The target is a GST N-terminal domain-containing protein from Actinomycetota.

Target sequence: MPKVVLYHAQGCHLCEKARAVLLETGQPFDEVDIAGDPQLEAAYREWLPVVEIDGERAFVYFVDPAAFRRKIAAQS

Starting nanobody, numbered sequentially along the chain: EVQLVESGGGLVQPGRSLTLSCAASGFTVSKYPMGWYRQAPGKQRELVAAIRSRRTLYADSVKGRFTISRDNAKNSIYLQMNSLRPEDTALYYCAAIDRYRAEIYWGQGTQVTVSS

Predicted structure:
């Protein structure tokens, strides 16, 4: 099963849209709030939202639902 | 009124280079995250490169071959594409990210075709 992680922060409107897309697909995913963690801030803050699948960056800023479903299907 | 106009696409042989340009109007490119996306026939649009402030980010498939840059005086961003491969063939879109409205503004796209 593919491991999906949404990196986000409070006040990130694009992150809220990405979360809504992921929820609508029904695919389980983890959320990671980057706020206050220096390593996560340095890696993700400028690019939020970031979606990783199996540890690889799959989407930055915009999550296309069709593209997401294709990537998940390819991982199974 | 936000406008993004891409140019510089064309037909090139594998191994050659192209530079794409995106001229922006209606906003200042240095103040917004900007990026290049591409869409190959029958595939979904994917991120190629992004630039924000002094930071850049690249898709793994283009890392080391493509370079995104910004010219604030010309209010433009560029994509230098080196060592082009047939799998780089796509319609390339310039994008501006409005984090406050949670919107992405797209250009019309410029076609890049890499073929023998």
């Amino acid at each position: 099963m593919p491991k999906v992680v949404l990196y986000h922060a409070q006040g990130c409107h694009l992150c809220e849209k990405a979360r809504a897309v992921l929820l609508e697909t029904g695919q389980p995913f983890d959320e990671v709030d980057i706020a206050g963690d220096p390593q996560l801030e340095a890696a993700y803050r400028e690019w939020l939202p970031v979606v990783e699948i199996d540890g690889e960056r799959a989407f930055v800023y915009f999550v296309d639902p069709a593209a997401f479903r294709r990537k998940i299907a390819a991982q199974s | 009124e936000v406008q993004l106009v891409e140019s510089g696409g064309g037909l090139v042989q594998p191994g050659r280079s192209l530079t794409l340009s995106c001229a922006a109007s209606g906003f200042t490119v240095s103040k917004y995250p900007m990026g290049w996306y591409r869409q190959a026939p029958g595939k979904q649009r994917e991120l190629v490169a992004a630039i924000r402030s002094r930071r850049t980010l690249y898709a793994d498939s283009v890392k080391g071959r493509f370079t995104i840059s910004r010219d604030n005086a010309k209010n433009s961003i560029y994509l230098q594409m080196n060592s082009l491969r047939p799998e780089d063939t796509a319609l390339y879109y310039c994008a501006a990210i409005d984090r406050y409205r949670a919107e992405i503004y797209w250009g019309q796209g410029t076609q890049v075709t890499v073929s023998s």

All structures and binding outcomes here come from computed predictions of the interface, and none has been measured.

## Trial 1

Q: Does the A50V/R52Q/R55W variant represent an improvement in binding to the target?

A: No, a large regression is predicted. In the parent sequence (the best so far), these CDR2 residues all touch target W47. Binder R52 also forms a salt bridge with target E46, and binder R55 hydrogen-bonds to the backbone of target A42. The variant has no reliable pose, so lost charge and added bulk are only possible causes.

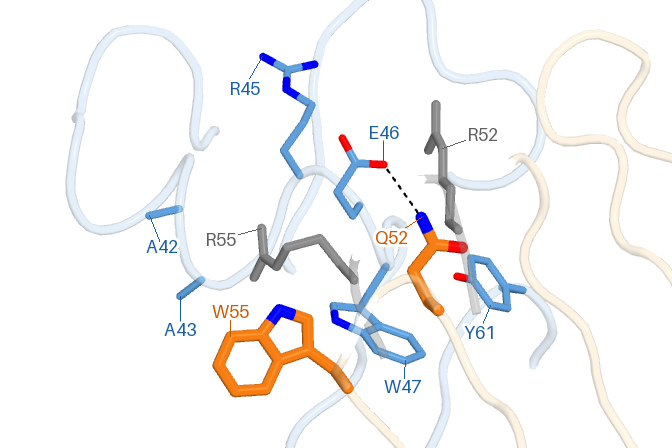
R52Q and R55W near target A42, E46 and W47, with old side chains gray, new ones orange and target residues blue. The close-ups each come from a single predicted structure, whose polar contacts are dashed; the text follows the consensus of the predictions, so the two can differ.

## Trial 2

Q: Would L57E/A102G/I104M be a gain or a loss for binding?

A: A large predicted loss. In the parent sequence, binder L57 rests against target W47, R57 and V60, binder A102 against target H13, L14 and K17, and binder I104 against target F62. Glutamate may suit the partly nonpolar patch poorly, but the variant's placement is uncertain and no substitution is isolated.

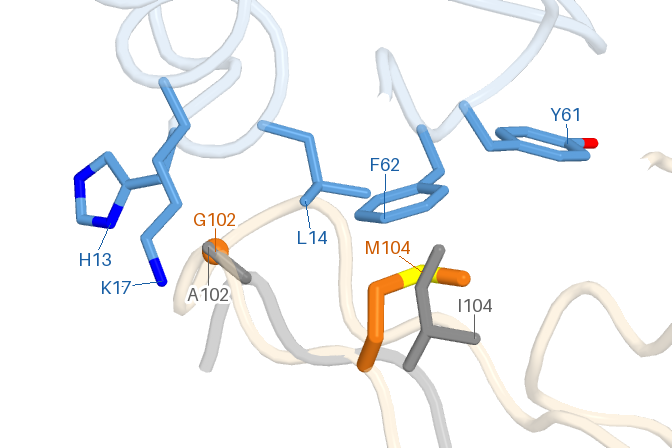
A102G and I104M with target H13, L14, K17 and F62.

## Trial 3

Q: Is the R99K/Y100F/A102V variant a stronger binder?

A: No, it is predicted to be far weaker. Binder R99 and Y100, in CDR3, only graze the target helix around H13, while binder A102 sits directly against it. A branched valine could crowd that helix, though there is no dependable pose to confirm this.

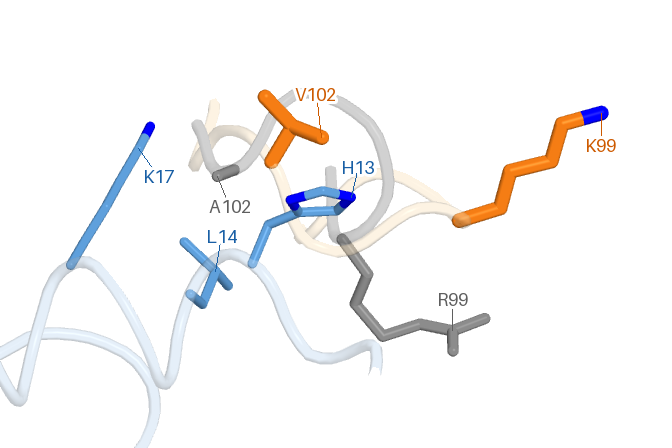
A102V and R99K with target H13, L14 and K17.

## Trial 4

Q: Does R55V/Y100N/A102S affect how the nanobody binds the target?

A: It seems to: predicted binding weakens sharply. Valine cannot make the side-chain hydrogen bond from binder R55 to target A42, and serine puts a polar group where alanine meets target L14. Either might matter, but the complex is too uncertain to tell.

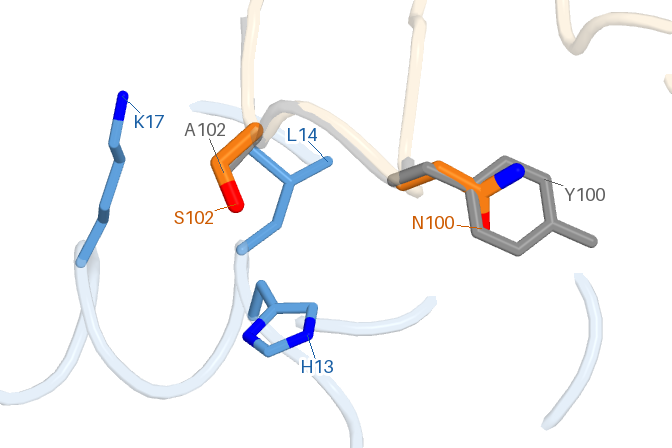
A102S and Y100N with target H13, L14 and K17.

## Trial 5

Q: Does the Y58F/R99M/A102G variant represent an improvement in binding?

A: Yes, a predicted improvement, and it becomes the parent sequence. Binder M99 nestles against target C12 and L48, and its backbone hydrogen-bonds to the backbones of target H13 and L14, which R99 only brushed. Binder G102 gives up alanine's packing but keeps its backbone hydrogen bond to target K17, as binder F58 does with target R57.

Elsewhere, binder Y37, Q44 and Y100 gain contacts with target F62, D64 and G11, respectively, while binder R52 loses its hydrogen bond to the target E46 backbone. CDR3 appears better seated, though no single substitution can take the credit.

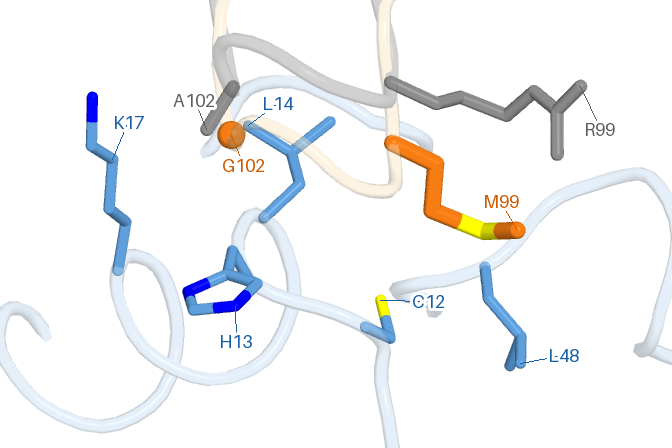
R99M and A102G with target C12, H13, L14, K17 and L48.

## Trial 6

Q: Would R55L be a gain or a loss for binding?

A: A predicted loss. Leucine preserves arginine's packing against target E46 and W47 but cannot hydrogen-bond to the backbone of target A42. Binder M99 also loses its two backbone bonds, although binder R52 regains its bond to target E46. Packing alone seems insufficient at binder position 55.

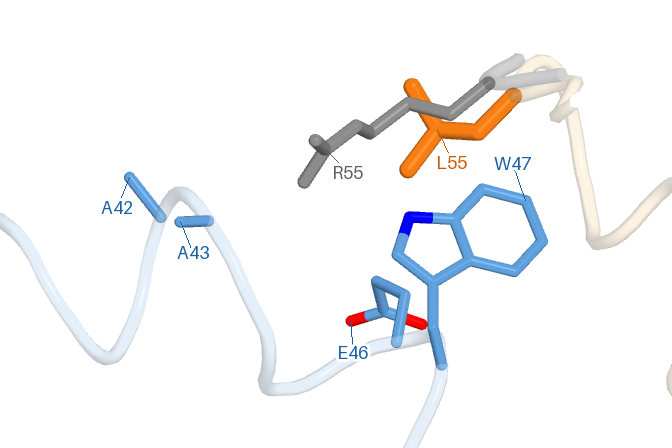
R55L with target A42, A43, E46 and W47.

## Trial 7

Q: Is the I97Y/M99R/I104M variant a stronger binder?

A: No, it is modelled as much weaker. In the parent sequence, binder I97 contacts target Y61, binder M99 contacts target C12 and L48, and binder I104 contacts target L14 and F62. All three nonpolar side chains change together, and without a trustworthy pose the contacts cannot explain which matters.

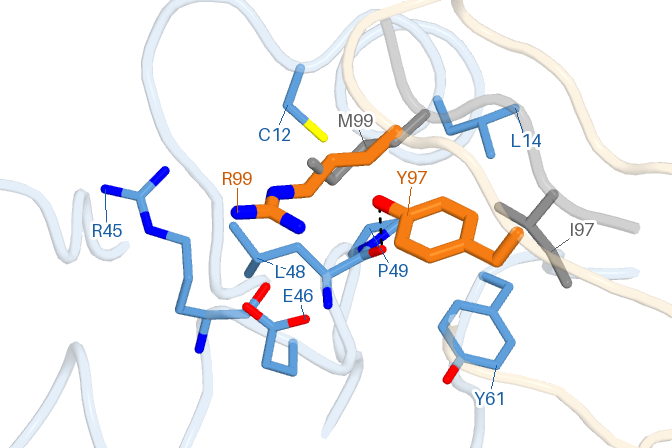
M99R and I97Y with target C12, L14, E46, L48 and Y61.

## Trial 8

Q: Does R55S/I104W affect binding to the target?

A: It seems to: computed binding falls steeply, and no clear pose emerges. Serine is probably too short to reach the target A42 backbone as arginine does. Tryptophan may also be too large for the space isoleucine fills beside target L14 and F62.

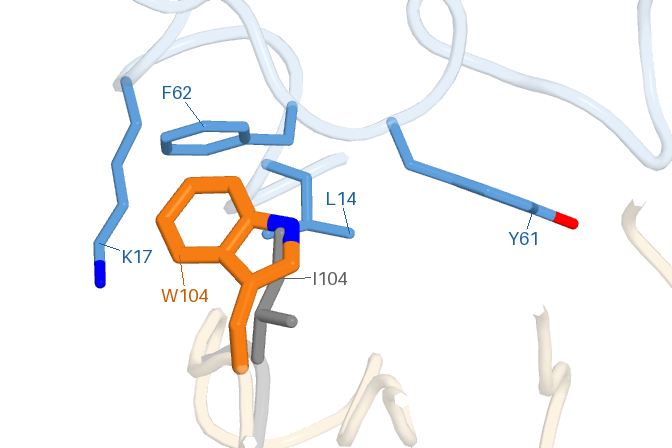
I104W with target L14, K17, Y61 and F62.

## Trial 9

Q: Does the I97N/G102L variant represent an improvement in binding?

A: No, a large regression is expected. Asparagine replaces a nonpolar partner of target Y61 with a polar amide, while leucine adds bulk where the binder backbone bonds to target K17. Poorer packing and crowding are both plausible, but the variant cannot be placed reliably.

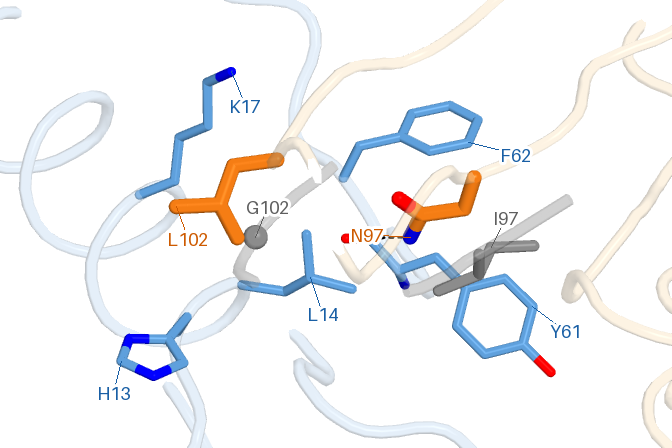
G102L and I97N with target H13, L14, K17 and Y61.

## Trial 10

Q: Would L57W be a gain or a loss for binding?

A: A large predicted loss. Binder L57 lies against target W47, R57 and V60, and this one substitution leaves the complex without a convincing pose. Since tryptophan is also hydrophobic, size or shape is the likely problem.

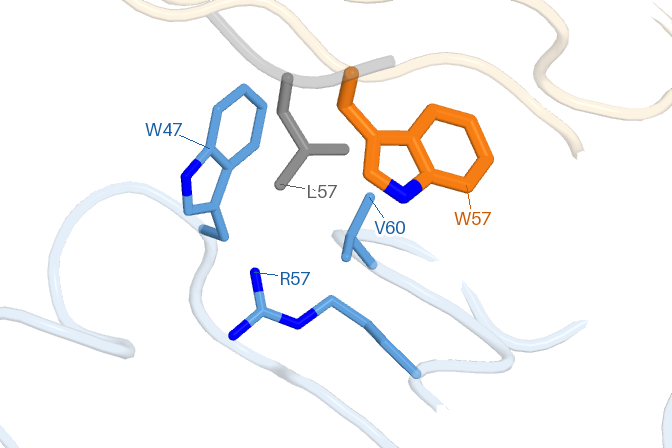
L57W with target W47, R57 and V60.

## Trial 11

Q: Is the L57G/I97R/I104T variant a stronger binder?

A: No, it is predicted to bind far more weakly. Glycine removes the side chain facing target W47, R57 and V60, arginine brings charge to the position facing target Y61, and threonine offers less nonpolar surface to target L14 and F62. Lost hydrophobic packing is a reasonable inference, although the new contacts are unresolved.

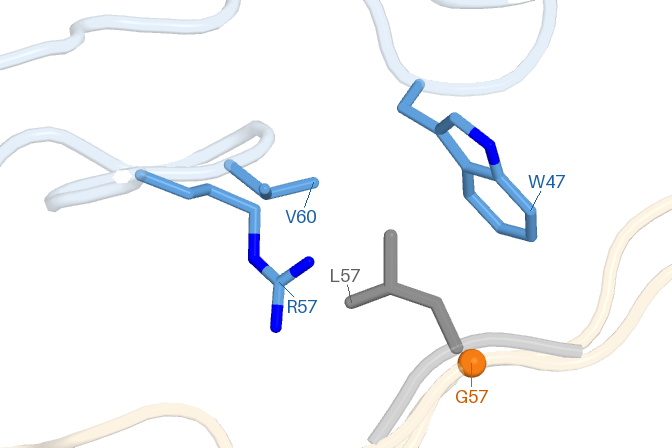
L57G, with the variant laid onto the earlier design's pose, beside target W47, R57 and V60.

## Trial 12

Q: Does A50W/R52F/E103Y affect how the nanobody binds?

A: It seems to: modelled binding weakens greatly. Tryptophan may not fit where binder A50 meets target W47, and phenylalanine cannot keep binder R52's salt bridge to target E46. Binder E103 only skims target L14 and K17 in the parent sequence. With no reliable pose, the cause remains open.

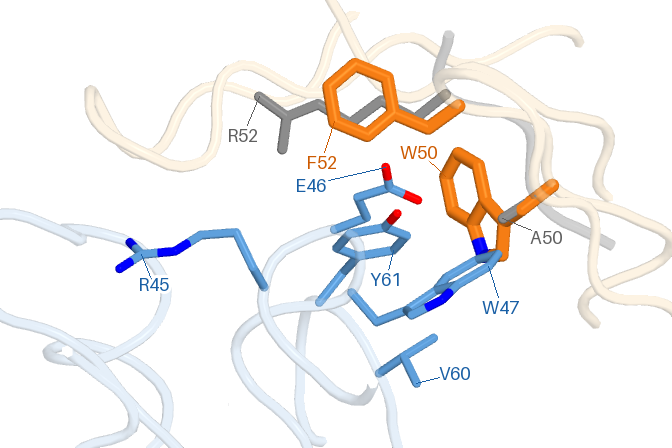
A50W and R52F with target E46, W47, V60 and Y61.

## Trial 13

Q: Does the F58L variant represent an improvement in binding?

A: No, a predicted regression. Both residues make the same backbone hydrogen bond to target R57, and binder R52 even gains one to the target E46 backbone. The contacts do not explain the result; perhaps the aromatic ring supports the shape of CDR2.

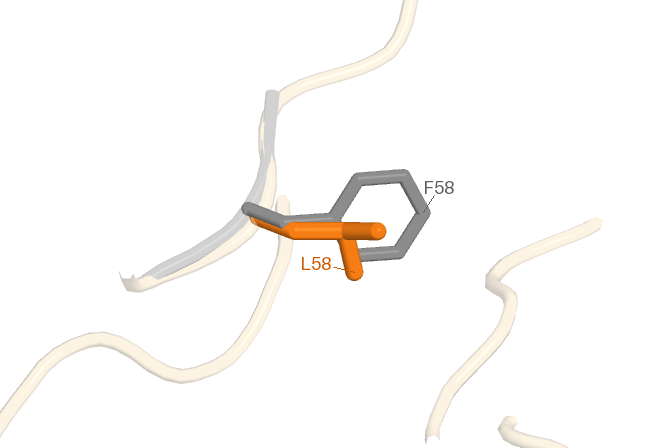
F58L, with no target residue close enough to be drawn.

## Trial 14

Q: Would M99R be a gain or a loss for binding?

A: A predicted gain, and it is carried into the parent sequence. Arginine keeps the backbone bonds to target H13 and L14 and the contact with target L48. It trades target C12 for packing against L14 and Y61, and adds hydrogen bonds to the backbones of target R45 and E46. Binder R55 loses its contact with target E46.

Arginine's long stem and polar tip seem to link two parts of the site. The same residue hardly engages in the starting design and belongs to a losing variant in trial 7, so its value probably depends on its surroundings.

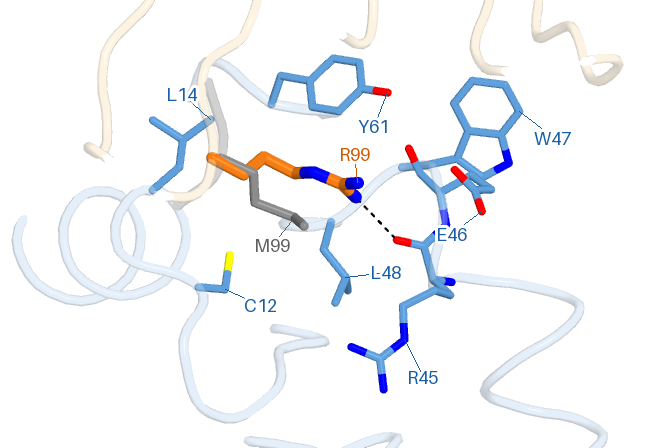
M99R with target C12, L14, R45, E46, L48 and Y61.

## Trial 15

Q: Is the S53Y/L57V variant a stronger binder?

A: No, it is predicted to be weaker. Binder Y53 leans on target E46, which serine scarcely reached, but binder V57 keeps only target W47 and loses R57 and V60. That shorter reach may outweigh the gains, which also include a salt bridge from binder R99 to target E46, though neither substitution is tested alone.

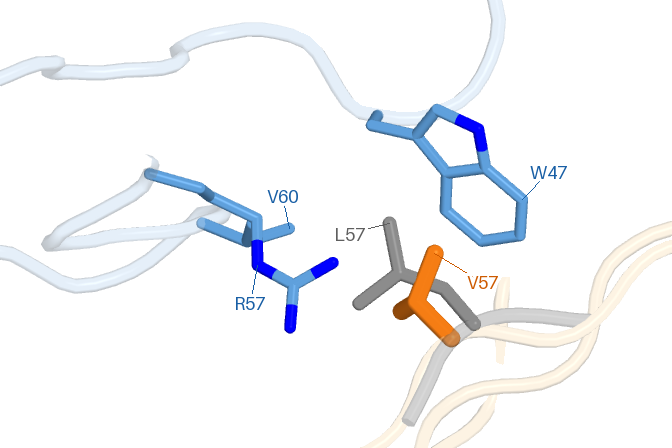
L57V with target W47, R57 and V60.

## Trial 16

Q: Does I97M/E103W affect binding to the target?

A: It seems to: predicted binding weakens. Binder M97 retains target Y61 and adds a contact with target L14. However, binder E103 forms a salt bridge with target K17 in the current parent sequence, and tryptophan makes only slight contact there. Losing the charge pair is a plausible cause, but methionine may contribute.

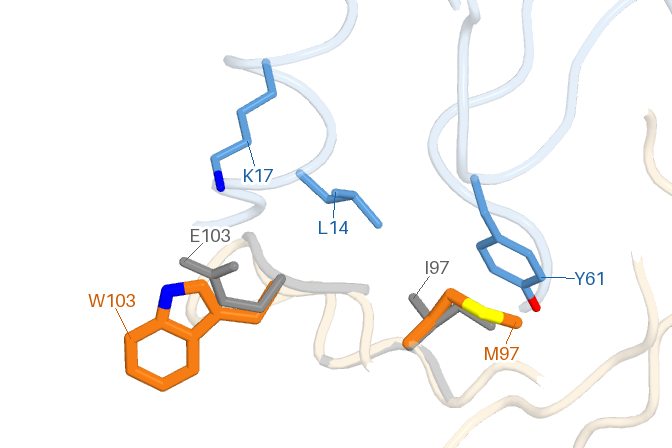
I97M and E103W with target L14, K17 and Y61.

## Trial 17

Q: Does the R52N/L57M variant represent an improvement in binding?

A: No, a computed regression. Binder N52 still touches target E46 and hydrogen-bonds to its side chain and backbone, but the salt bridge is gone. Binder M57 meets the same three target residues as leucine. Neutral hydrogen bonds may not replace the charge pair, or flexible methionine may fit less well.

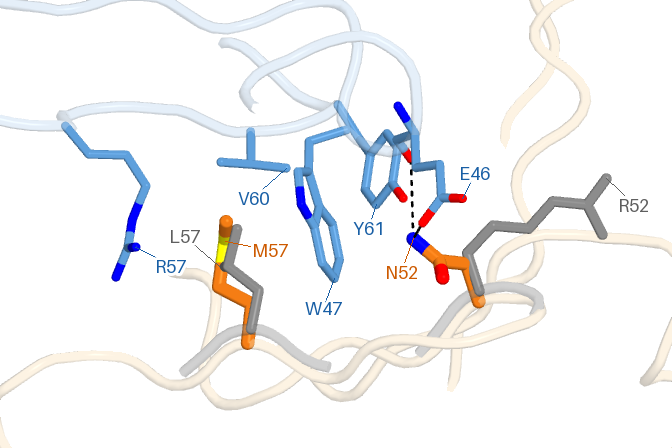
L57M and R52N with target E46, W47, R57 and V60.

## Trial 18

Q: Would S53N/A59W be a gain or a loss for binding?

A: A predicted gain, and both substitutions are kept. Where binder A59 hardly reached target R57, W59 lies along the target strand across R57, A58, F59 and V60. Binder Y37 adds a hydrogen bond to the target F62 backbone, while binder L57 loses contact with target V60. Binder N53, like serine, only grazes target E46, so the contacts point toward tryptophan without isolating its effect.

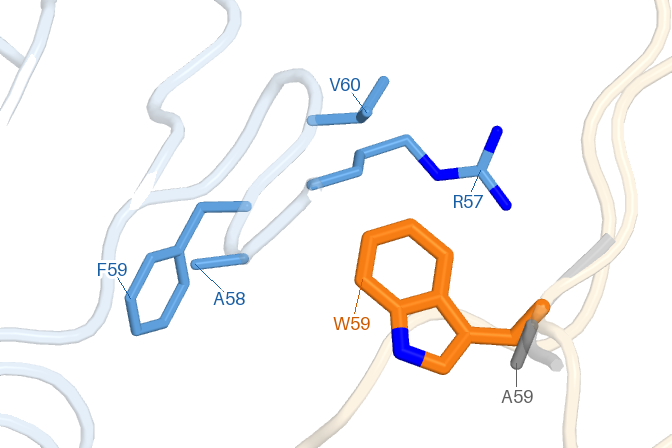
A59W with target R57, A58, F59 and V60.

## What the predictions favor

The best design in the series is the trial 18 variant, which carries S53N/Y58F/A59W/A102G relative to the start. It is predicted to bind far better than the start, with a confidently modelled interface.

Final sequence: EVQLVESGGGLVQPGRSLTLSCAASGFTVSKYPMGWYRQAPGKQRELVAAIRNRRTLFWDSVKGRFTISRDNAKNSIYLQMNSLRPEDTALYYCAAIDRYRGEIYWGQGTQVTVSS

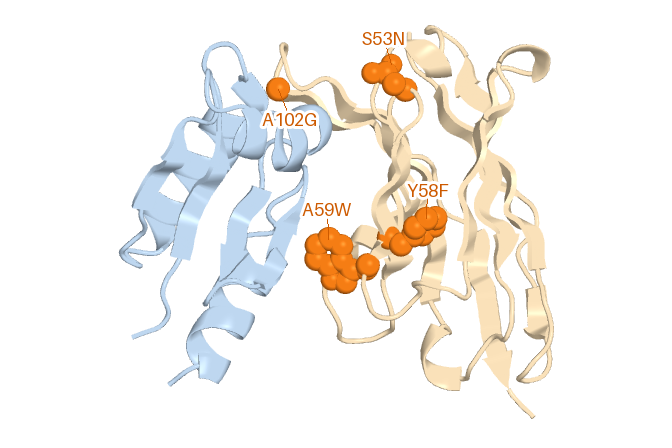
The whole final complex, with the target pale blue, the binder pale orange and side chains that differ from the start as orange spheres.

In CDR2, the predictions favor arginines at 52 and 55, which pair with target E46 and the target A42 backbone, respectively. Beside target W47, they favor a small A50 and a medium-sized, nonpolar L57 on the binder. Phenylalanine is preferred to leucine at binder position 58, and a broad W59, introduced together with N53, covers the target strand from R57 to V60.

In CDR3, they favor branched, nonpolar I97 and I104 against target Y61, F62 and L14. Binder R99 links target H13 and L14 to the backbone of target R45 and E46, while a small G102 and an acidic E103 on the binder engage target K17. Binder P33, Y37, Q44, L47 and W106 complete the interface but are never varied.

The predictions argue most directly against L57W, R55L and F58L, each tested alone. Combined substitutions also suggest avoiding loss of charge at binder positions 52 and 103, added bulk at 50, 102 and 104, and shorter or polar replacements at 57, 97 and 104.